Designing a minibinder against a Bacillus DUF3139 protein

The surface this binder covers combines exposed strands, where hydrophobic side chains lie among charged ones, with neighbouring loops that present a tyrosine and further charges. It belongs to a DUF3139 domain-containing protein from Bacillus sp. M6-12, and the binder is a helical miniprotein of 88 residues.

Target sequence: MVTPYAVSYYLNHGNPYHQYMVNKYIPPYIEEQGYTKEDIEMAGYIEPKYLINRDYLHGHYEVVFKDELDITYFYGVEKWNHKVKQFCERDTLRPDGVIDITKGNTKHLEKDCINSMDNRD

Starting binder: QRRRRFQELFRRFFRYAIFVYMALENGEITPREARALLFEELERASYEDLARLRHVFYFLRRRSRGIMADLYYFAQDVIRKALRKKAQ

Folding the sequences together gives this model.
């Protein structure tokens, strides 16, 4: 008998394969871009259940750089070739404390970013 | 008053998001259908109310685990899409 606790456990801990793959590819990519740990204020793994572009692993990475504390960047891993892409979507922390969508260019936005909301359905 | 309007939007949307997300989790609707239902509830809200709403769901997600965190992320993403459309 499959219990609610067993189902809840797997849902709450995410997919170990996705977490392994994202942690394998994204940190080295960030280093390849010329960043070190001293440049990064915060970085973390996120695994949304339904929200990832179909071409990407569900898990992705959020990064805040120390020279740009009000902007959060997002990175994903392509399913088949494991290539890392920065998502064009970013979050801005406004002076009033509200988290807003980012408009326009920012310091660490990559020229070849992709829209994470494309190709979801 | 702006504060009262926002609180009413938040209560209405929060309860509806739970209802829609549970239907999605039960297999009664698709993710596309769930996103459309939530988006429809946001079409008339002001940009500032949507930004505040997204902000609340953003922080709820970060303080949550499991299905509730997934729900909050799902709702937050729909609000983000609504913000982008109003910013056009």
């Amino acid at each position: 008998m499959v219990t609610p606790y067993a189902v809840s456990y797997y849902l709450n801990h995410g997919n170990p394969y996705h977490q392994y793959m994202v942690n394998k590819y994204i940190p080295p990519y960030i280093e390849e871009q010329g960043y070190t740990k001293e440049d990064i204020e915060m970085a973390g793994y996120i695994e949304p259940k339904y929200l990832i572009n179909r071409d990407y692993l569900h898990g992705h990475y959020e990064v805040v750089f120390k020279d740009e504390l009000d902007i959060t960047y997002f990175y994903g891993v392509e399913k088949w070739n494991h290539k890392v892409k920065q998502f064009c979507e970013r979050d801005t922390l406004r002076p009033d404390g509200v988290i807003d969508i980012t408009k326009g260019n920012t310091k660490h936005l990559e020229k070849d970013c992709i829209n994470s909301m494309d190709n979801r359905d | 008053q702006r504060r009262r309007r926002f609180q009413e939007l938040f209560r209405r949307f929060f309860r509806y998001a739970i209802f829609v997300y549970m239907a999605l989790e039960n297999g009664e609707i698709t993710p596309r259908e769930a996103r459309a239902l939530l988006f429809e509830e946001l079409e008339r809200a002001s940009y500032e109310d949507l930004a505040r709403l997204r902000h609340v769901f953003y922080f709820l997600r970060r303080r949550s685990r499991g299905i509730m965190a997934d729900l909050y992320y799902f709702a937050q993403d729909v609000i983000r899409k609504a913000l982008r459309k109003k910013a056009q």

The binder's first two helices meet the loop around target Tyr50. Its third helix lies along target Asp91 to Asp100, and its fourth reaches from target Ile46 to Arg120. All structures and effects of sequence changes described here are computed, not measured. Every substitution is in the binder, and each candidate is compared with the reference, the best design so far.

We begin with glutamate 48 to glutamine, arginine 54 to isoleucine and tyrosine 73 to phenylalanine. Glu48 and Arg54 form salt bridges with target Arg94 and Asp91, while Tyr73 rests on target Ile46 and Pro48 and hydrogen bonds to His60. The candidate is predicted to bind far worse, and the starting design stays the reference. No reliable pose emerges. Each substitution removes a charge or hydrogen-bonding group, so any could be responsible.

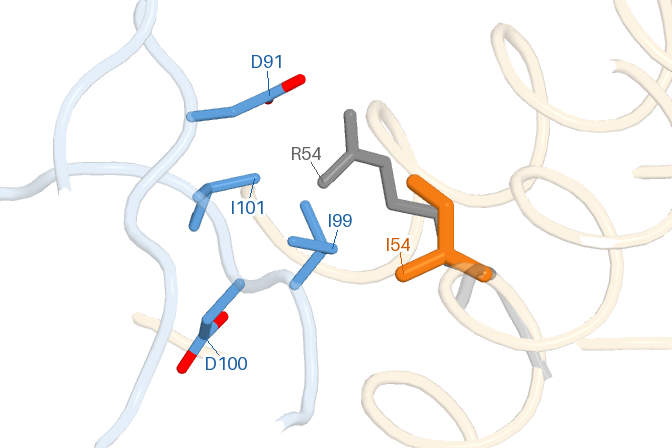
Arginine 54 to isoleucine, overlaid on the reference pose near target Asp91 and Ile99, with the old side chain gray, the new one orange and target residues blue. Only one of the repeated predictions is pictured each time, with dashes for its possible hydrogen bonds; only those that persist from model to model count as bonds in the text.

The next candidate combines glutamate 25 to serine, arginine 35 to tryptophan and tyrosine 47 to phenylalanine. On the target, Glu25 engages Lys49 and Tyr50, Arg35 lies against Arg120 and pairs with Asp121, and Tyr47 hydrogen bonds to Asp100 and Lys103. The result is a large predicted loss. The binder's placement becomes uncertain, perhaps because several polar links go at once.

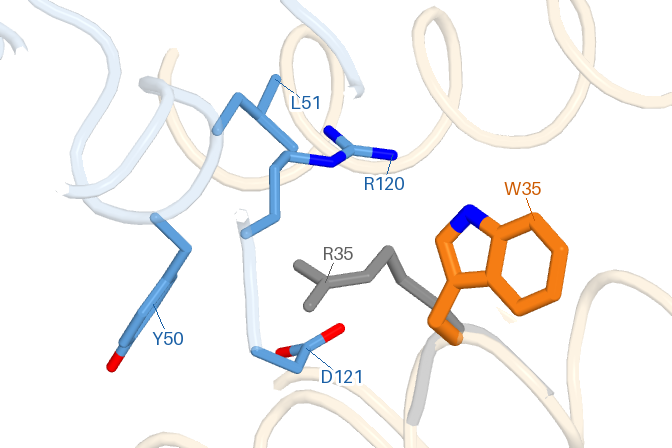
Arginine 35 to tryptophan, overlaid on the reference pose near target Arg120 and Asp121.

Now take glutamate 48 to alanine alone. The glutamate pairs with target Arg94 but also sits near the like charge of Asp96. This candidate is expected to be a much weaker binder. It has no dependable pose, which suggests that the attraction to Arg94 outweighs any repulsion from Asp96.

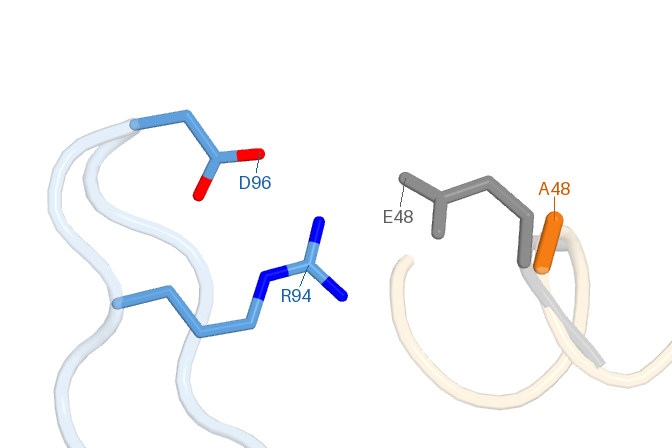
Glutamate 48 to alanine, with target Arg94 and Asp96.

Glutamate 48 to glycine removes the same side chain from beside target Arg94 altogether. It is predicted to diminish binding sharply. Again no convincing complex forms. Glycine can loosen a helix, but alanine usually favors one, so the missing carboxylate is the likelier shared cause.

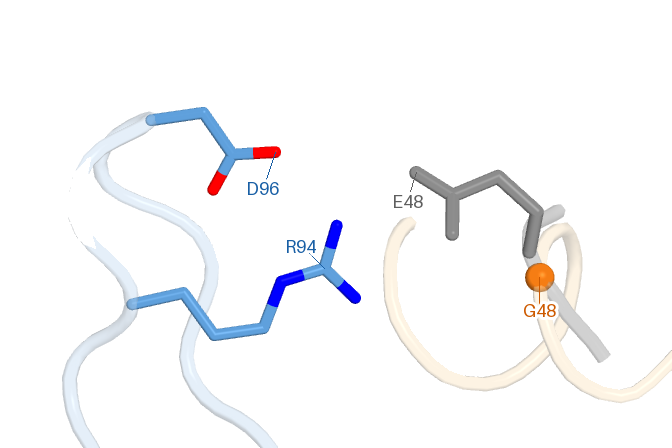
Glutamate 48 to glycine, with target Arg94 and Asp96.

Alanine 51 to glycine comes together with alanine 87 to serine. Ala51 only grazes target Arg94 and Val98 to Asp100, and Ala87 brushes target Ile101 and Lys103. The pair is predicted to bind better and becomes the reference. Gly51 makes a backbone-to-backbone hydrogen bond with target Ile99, and Ser87 gains a backbone hydrogen bond with target Lys103. Losing a methyl group may let the helix approach the strand more closely, though the two effects cannot be separated.

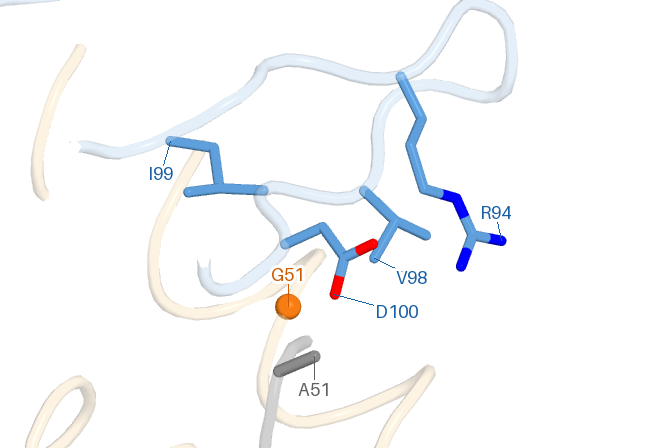
Alanine 51 to glycine, with target Arg94, Val98, Ile99 and Asp100.

Histidine 55 to tyrosine alters a residue that lies on target Leu93 and Ile99 and hydrogen bonds to the backbone of Gly97. It is predicted to boost binding and is carried forward. Tyr55 gives up the hydrogen bond but spreads over target Leu93, Gly97, Val98 and Ile99. A larger aromatic ring probably covers this hydrophobic patch more completely.

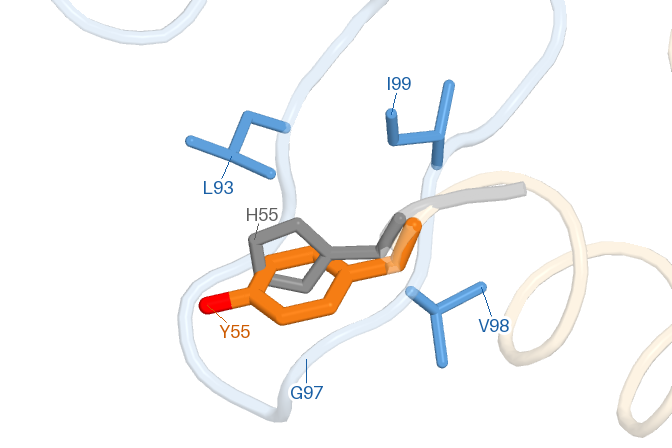
Histidine 55 to tyrosine, with target Leu93, Gly97, Val98 and Ile99.

Consider glutamate 25 to isoleucine with phenylalanine 74 to tryptophan. Glu25 pairs with target Lys49 and hydrogen bonds to Tyr50, on which Phe74 also leans. A steep predicted loss follows, with no trustworthy pose. Isoleucine cannot make the polar contacts, and tryptophan may crowd the target tyrosine.

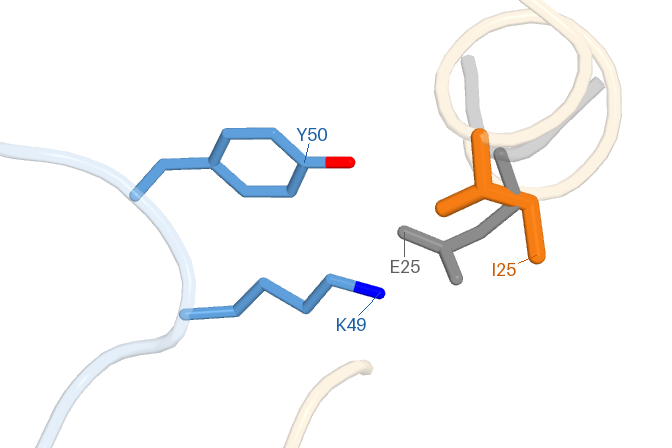
Glutamate 25 to isoleucine, overlaid on the reference pose near target Lys49 and Tyr50.

Tyrosine 73 to leucine replaces a ring that sits against target Ile46, Pro48 and His60. The candidate is expected to be a stronger binder and takes over as the reference. Leu73 keeps the contacts with Ile46 and Pro48 and lets go of His60. A compact hydrophobic side chain seems sufficient here and may fit more easily.

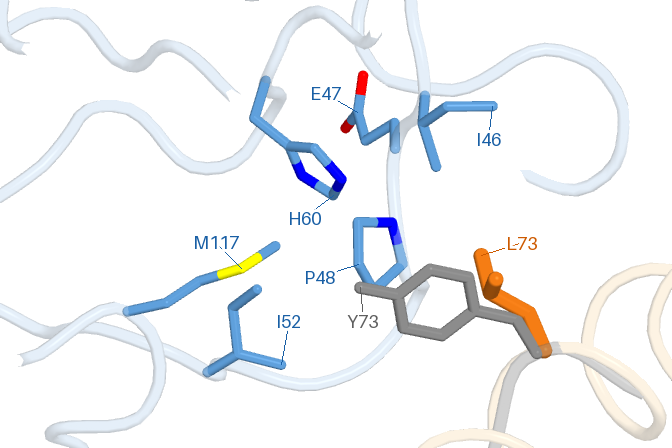
Tyrosine 73 to leucine, with target Ile46, Pro48 and His60.

Next come proline 31 to valine, glutamate 41 to alanine and tyrosine 47 to arginine. Pro31 touches target Tyr50, Glu41 has no lasting target contact, and Tyr47 hydrogen bonds to target Asp100 and the backbone of Ile101. Together they give a predicted gain, and all three are kept. Val31 stays on Tyr50, Ala41 still has no partner, and Arg47 forms a salt bridge with Asp100. The bridge from binder Glu48 to target Arg94, which had lapsed, returns, and binder Arg35 bonds to the backbone of target Leu51. Better charge pairing is a plausible reason, but this candidate cannot assign the credit.

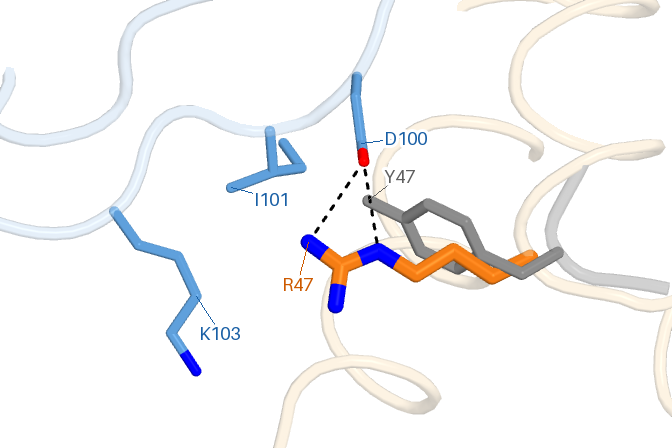
Tyrosine 47 to arginine, with target Asp100, Ile101 and Lys103.

Another candidate joins tyrosine 21 to arginine, glutamate 48 to aspartate and lysine 81 to arginine. Tyr21 lies against target Tyr50, Glu48 pairs with target Arg94, and Lys81 is near the like charge of target Arg120. It is predicted to bind much worse, and its position on the target is unresolved. Aspartate keeps the charge but may lack the reach, and replacing the Tyr21 ring could matter just as much.

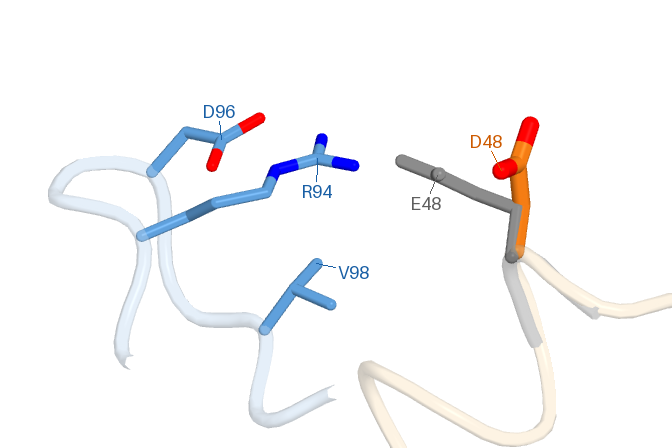
Glutamate 48 to aspartate, overlaid on the reference pose near target Arg94 and Asp96.

Leucine 24 to phenylalanine is tried with arginine 54 to histidine and arginine 80 to glutamine. Leu24 contacts target Tyr50. Both arginines pair with target Asp91, with Arg54 also resting on Ile99 and Arg80 on Ile101 and Met117. The set is predicted to diminish binding greatly. No credible pose remains, possibly because Asp91 is left without its positive partners.

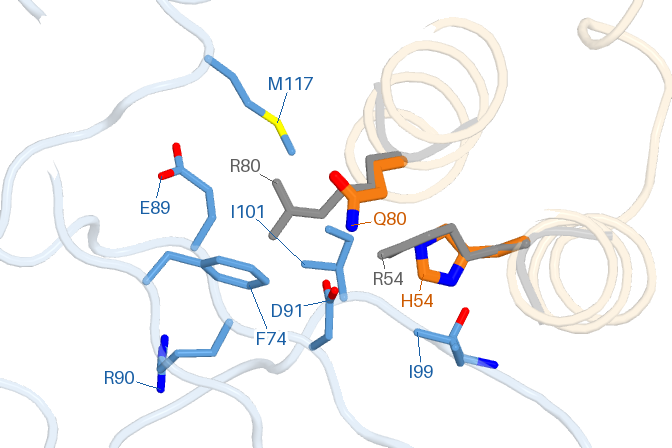
Arginine 80 to glutamine and arginine 54 to histidine, overlaid on the reference pose near target Asp91, Ile99, Ile101 and Met117.

We turn to arginine 35 to histidine, phenylalanine 74 to leucine and lysine 81 to glutamate. Arg35 bonds to the backbone of target Leu51, Phe74 meets target Tyr50, and both Arg35 and Lys81 lie near target Arg120. This is expected to be a far weaker binder. Without a well-defined pose, we can only suspect that the shorter side chains at 35 and 74 loosen the hold on the Tyr50 loop.

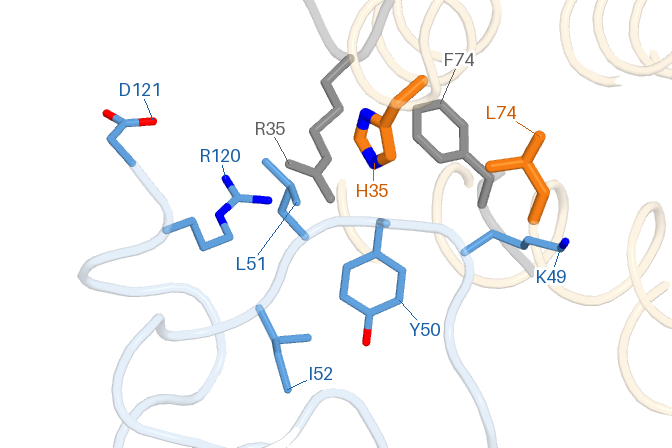
Arginine 35 to histidine and phenylalanine 74 to leucine, with target Tyr50, Leu51 and Arg120.

Arginine 35 to histidine and lysine 81 to glutamate then appear on their own, changing the same two neighbours of target Arg120 while Phe74 stays. The predicted loss is again large. Glu81 does pair with Arg120, but His35 drops the bond to target Leu51 and only skims Tyr50. Binder Tyr21 and Leu24 leave Tyr50, and Glu25 loses its bridge to target Lys49. The new salt bridge apparently cannot make up for a disturbed grip on this loop.

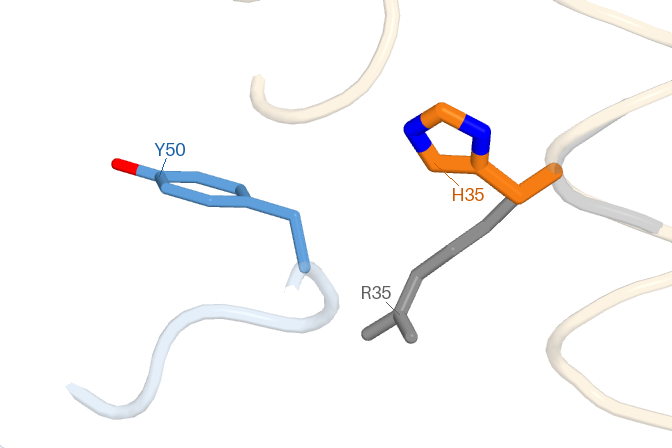
Arginine 35 to histidine beside target Tyr50, with the earlier binder overlaid on the new pose.

Arginine 54 to tyrosine is combined with phenylalanine 59 to valine and isoleucine 67 to lysine. Arg54 pairs with target Asp91 and lies on Ile99, while the other two make no persistent target contact. The candidate is predicted to bind far worse. Tyr54 still touches both partners, but a hydrogen bond replaces the salt bridge, and Val59 and Lys67 find no steady partners. The lost charge may be responsible, as may changes within the binder's own fold.

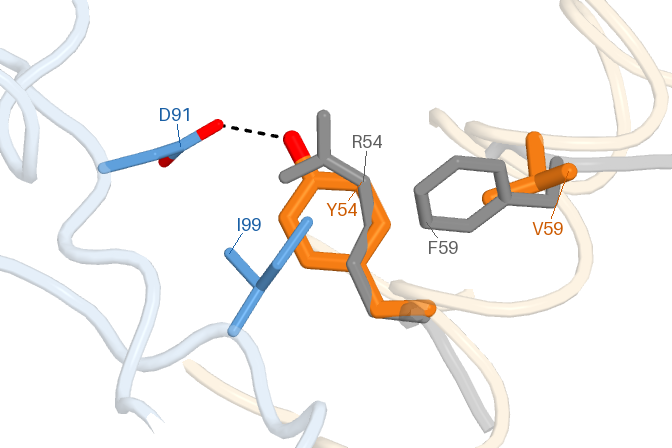
Arginine 54 to tyrosine and phenylalanine 59 to valine, with target Asp91 and Ile99.

Now consider glutamate 48 to methionine, leucine 73 to serine and leucine 83 to phenylalanine. On the target, these positions meet Arg94, the Ile46 and Pro48 patch, and Asp100, respectively. A heavy predicted loss results, and no pose can be trusted. Removing the charge at 48 could suffice, judging by alanine and glycine there, and serine also offers the hydrophobic patch little.

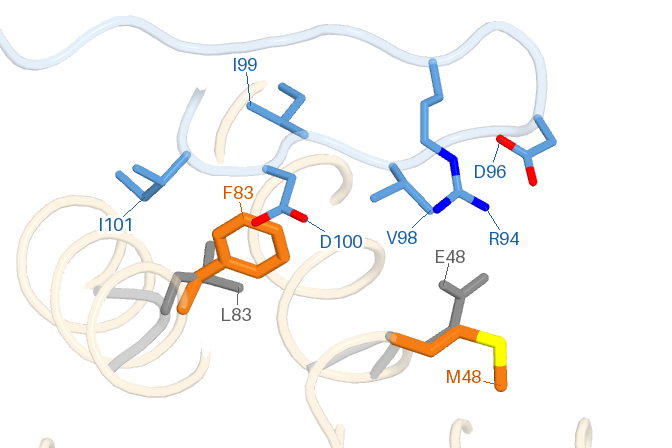
Leucine 83 to phenylalanine and glutamate 48 to methionine, overlaid on the reference pose near target Arg94 and Asp100.

Arginine 54 to tyrosine returns alongside lysine 81 to glutamate, changing the residues that face target Asp91 and Arg120. The pair is expected to be a much weaker binder. Tyr54 again hydrogen bonds to Asp91 and Glu81 pairs with Arg120, while binder Arg35 loses its bond to target Leu51. Every candidate lacking Arg54 fares poorly, but so does every one carrying Glu81, so the cause stays ambiguous.

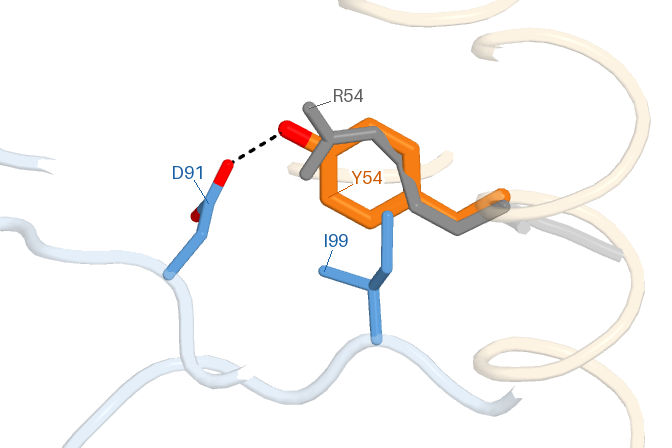
Arginine 54 to tyrosine, with target Asp91 and Ile99.

Leucine 83 to methionine changes a side chain resting against target Asp100. It is predicted to bind worse and is set aside. Met83 keeps that contact, yet binder Leu73 slips off target Pro48, Arg80 off Met117 and Arg35 off Leu51, while binder Phe74 and Asp77 move onto Leu51. The local contact does not explain the result, though the fourth helix may sit differently.

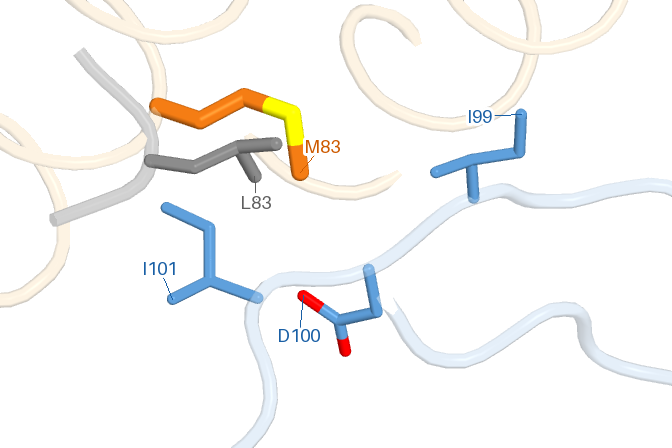
Leucine 83 to methionine, with target Ile99, Asp100 and Ile101.

Arginine 32 to lysine involves a residue that only just reaches target Asp121. Predicted binding is essentially unchanged, and the reference stays. Lys32 is equally marginal, so either positive side chain seems acceptable at this edge.

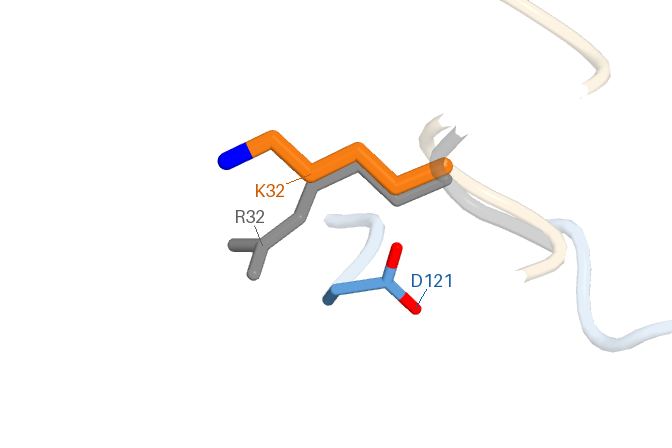
Arginine 32 to lysine, with target Asp121.

Arginine 47 to tyrosine puts the original residue in place of the one paired with target Asp100. It is predicted to diminish binding greatly and is not kept. Tyr47 scarcely reaches Asp100, the binder shifts, and its Glu48 loses the bridge to target Arg94. Because this substitution stands alone, it supports Arg47 as a contributor to the earlier predicted gain, probably by anchoring this end of the helix.

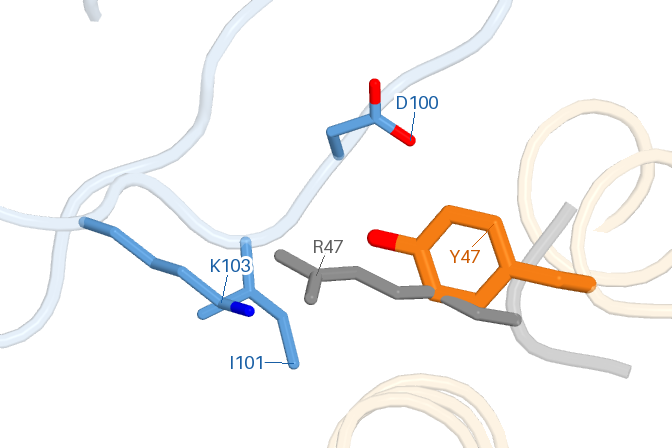
Arginine 47 to tyrosine, with target Asp100, Ile101 and Lys103.

The best design is therefore the reference carrying Val31, Ala41, Arg47, Gly51, Tyr55, Leu73 and Ser87. It is predicted to bind far better than the starting design, with a confidently modelled interface.

Final binder: QRRRRFQELFRRFFRYAIFVYMALENGEITVREARALLFEALERASREDLGRLRYVFYFLRRRSRGIMADLYLFAQDVIRKALRKKSQ

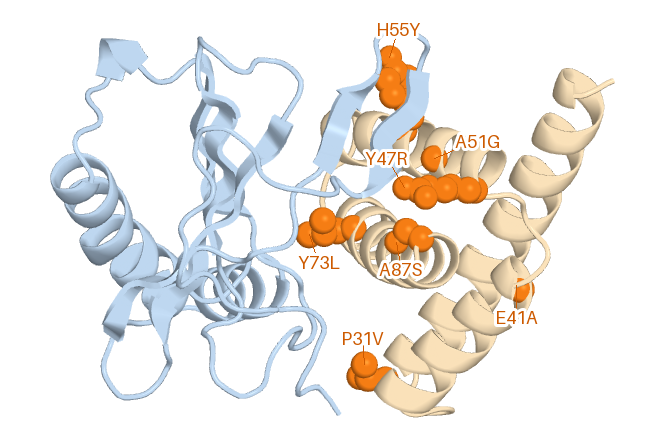
The whole final complex, with the target pale blue, the binder pale orange and side chains that differ from the start as orange spheres.

What does this target want from a binder? The predictions most clearly favor matched charges on the third helix, with Arg47 facing target Asp100 and Glu48 facing target Arg94. They also favor a broad aromatic ring at binder position 55, over target Leu93 and Gly97 to Ile99, and a compact hydrophobic residue at 73, against target Ile46 and Pro48. At binder position 83, leucine is preferred to methionine.

Evidence from combined substitutions is less specific. It favors Gly51 close to the target strand, together with Ser87, and keeping Arg54 and Arg80 on target Asp91. It also favors surrounding target Tyr50 with the nonpolar surfaces of binder Tyr21, Leu24, Val31 and Phe74, while Glu25 and Arg35 make polar links to that loop. The predictions argue against stripping the charge from binder positions 47 and 48 or disturbing the cluster around target Tyr50, and against assuming that a new salt bridge to target Arg120 will pay for contacts lost elsewhere.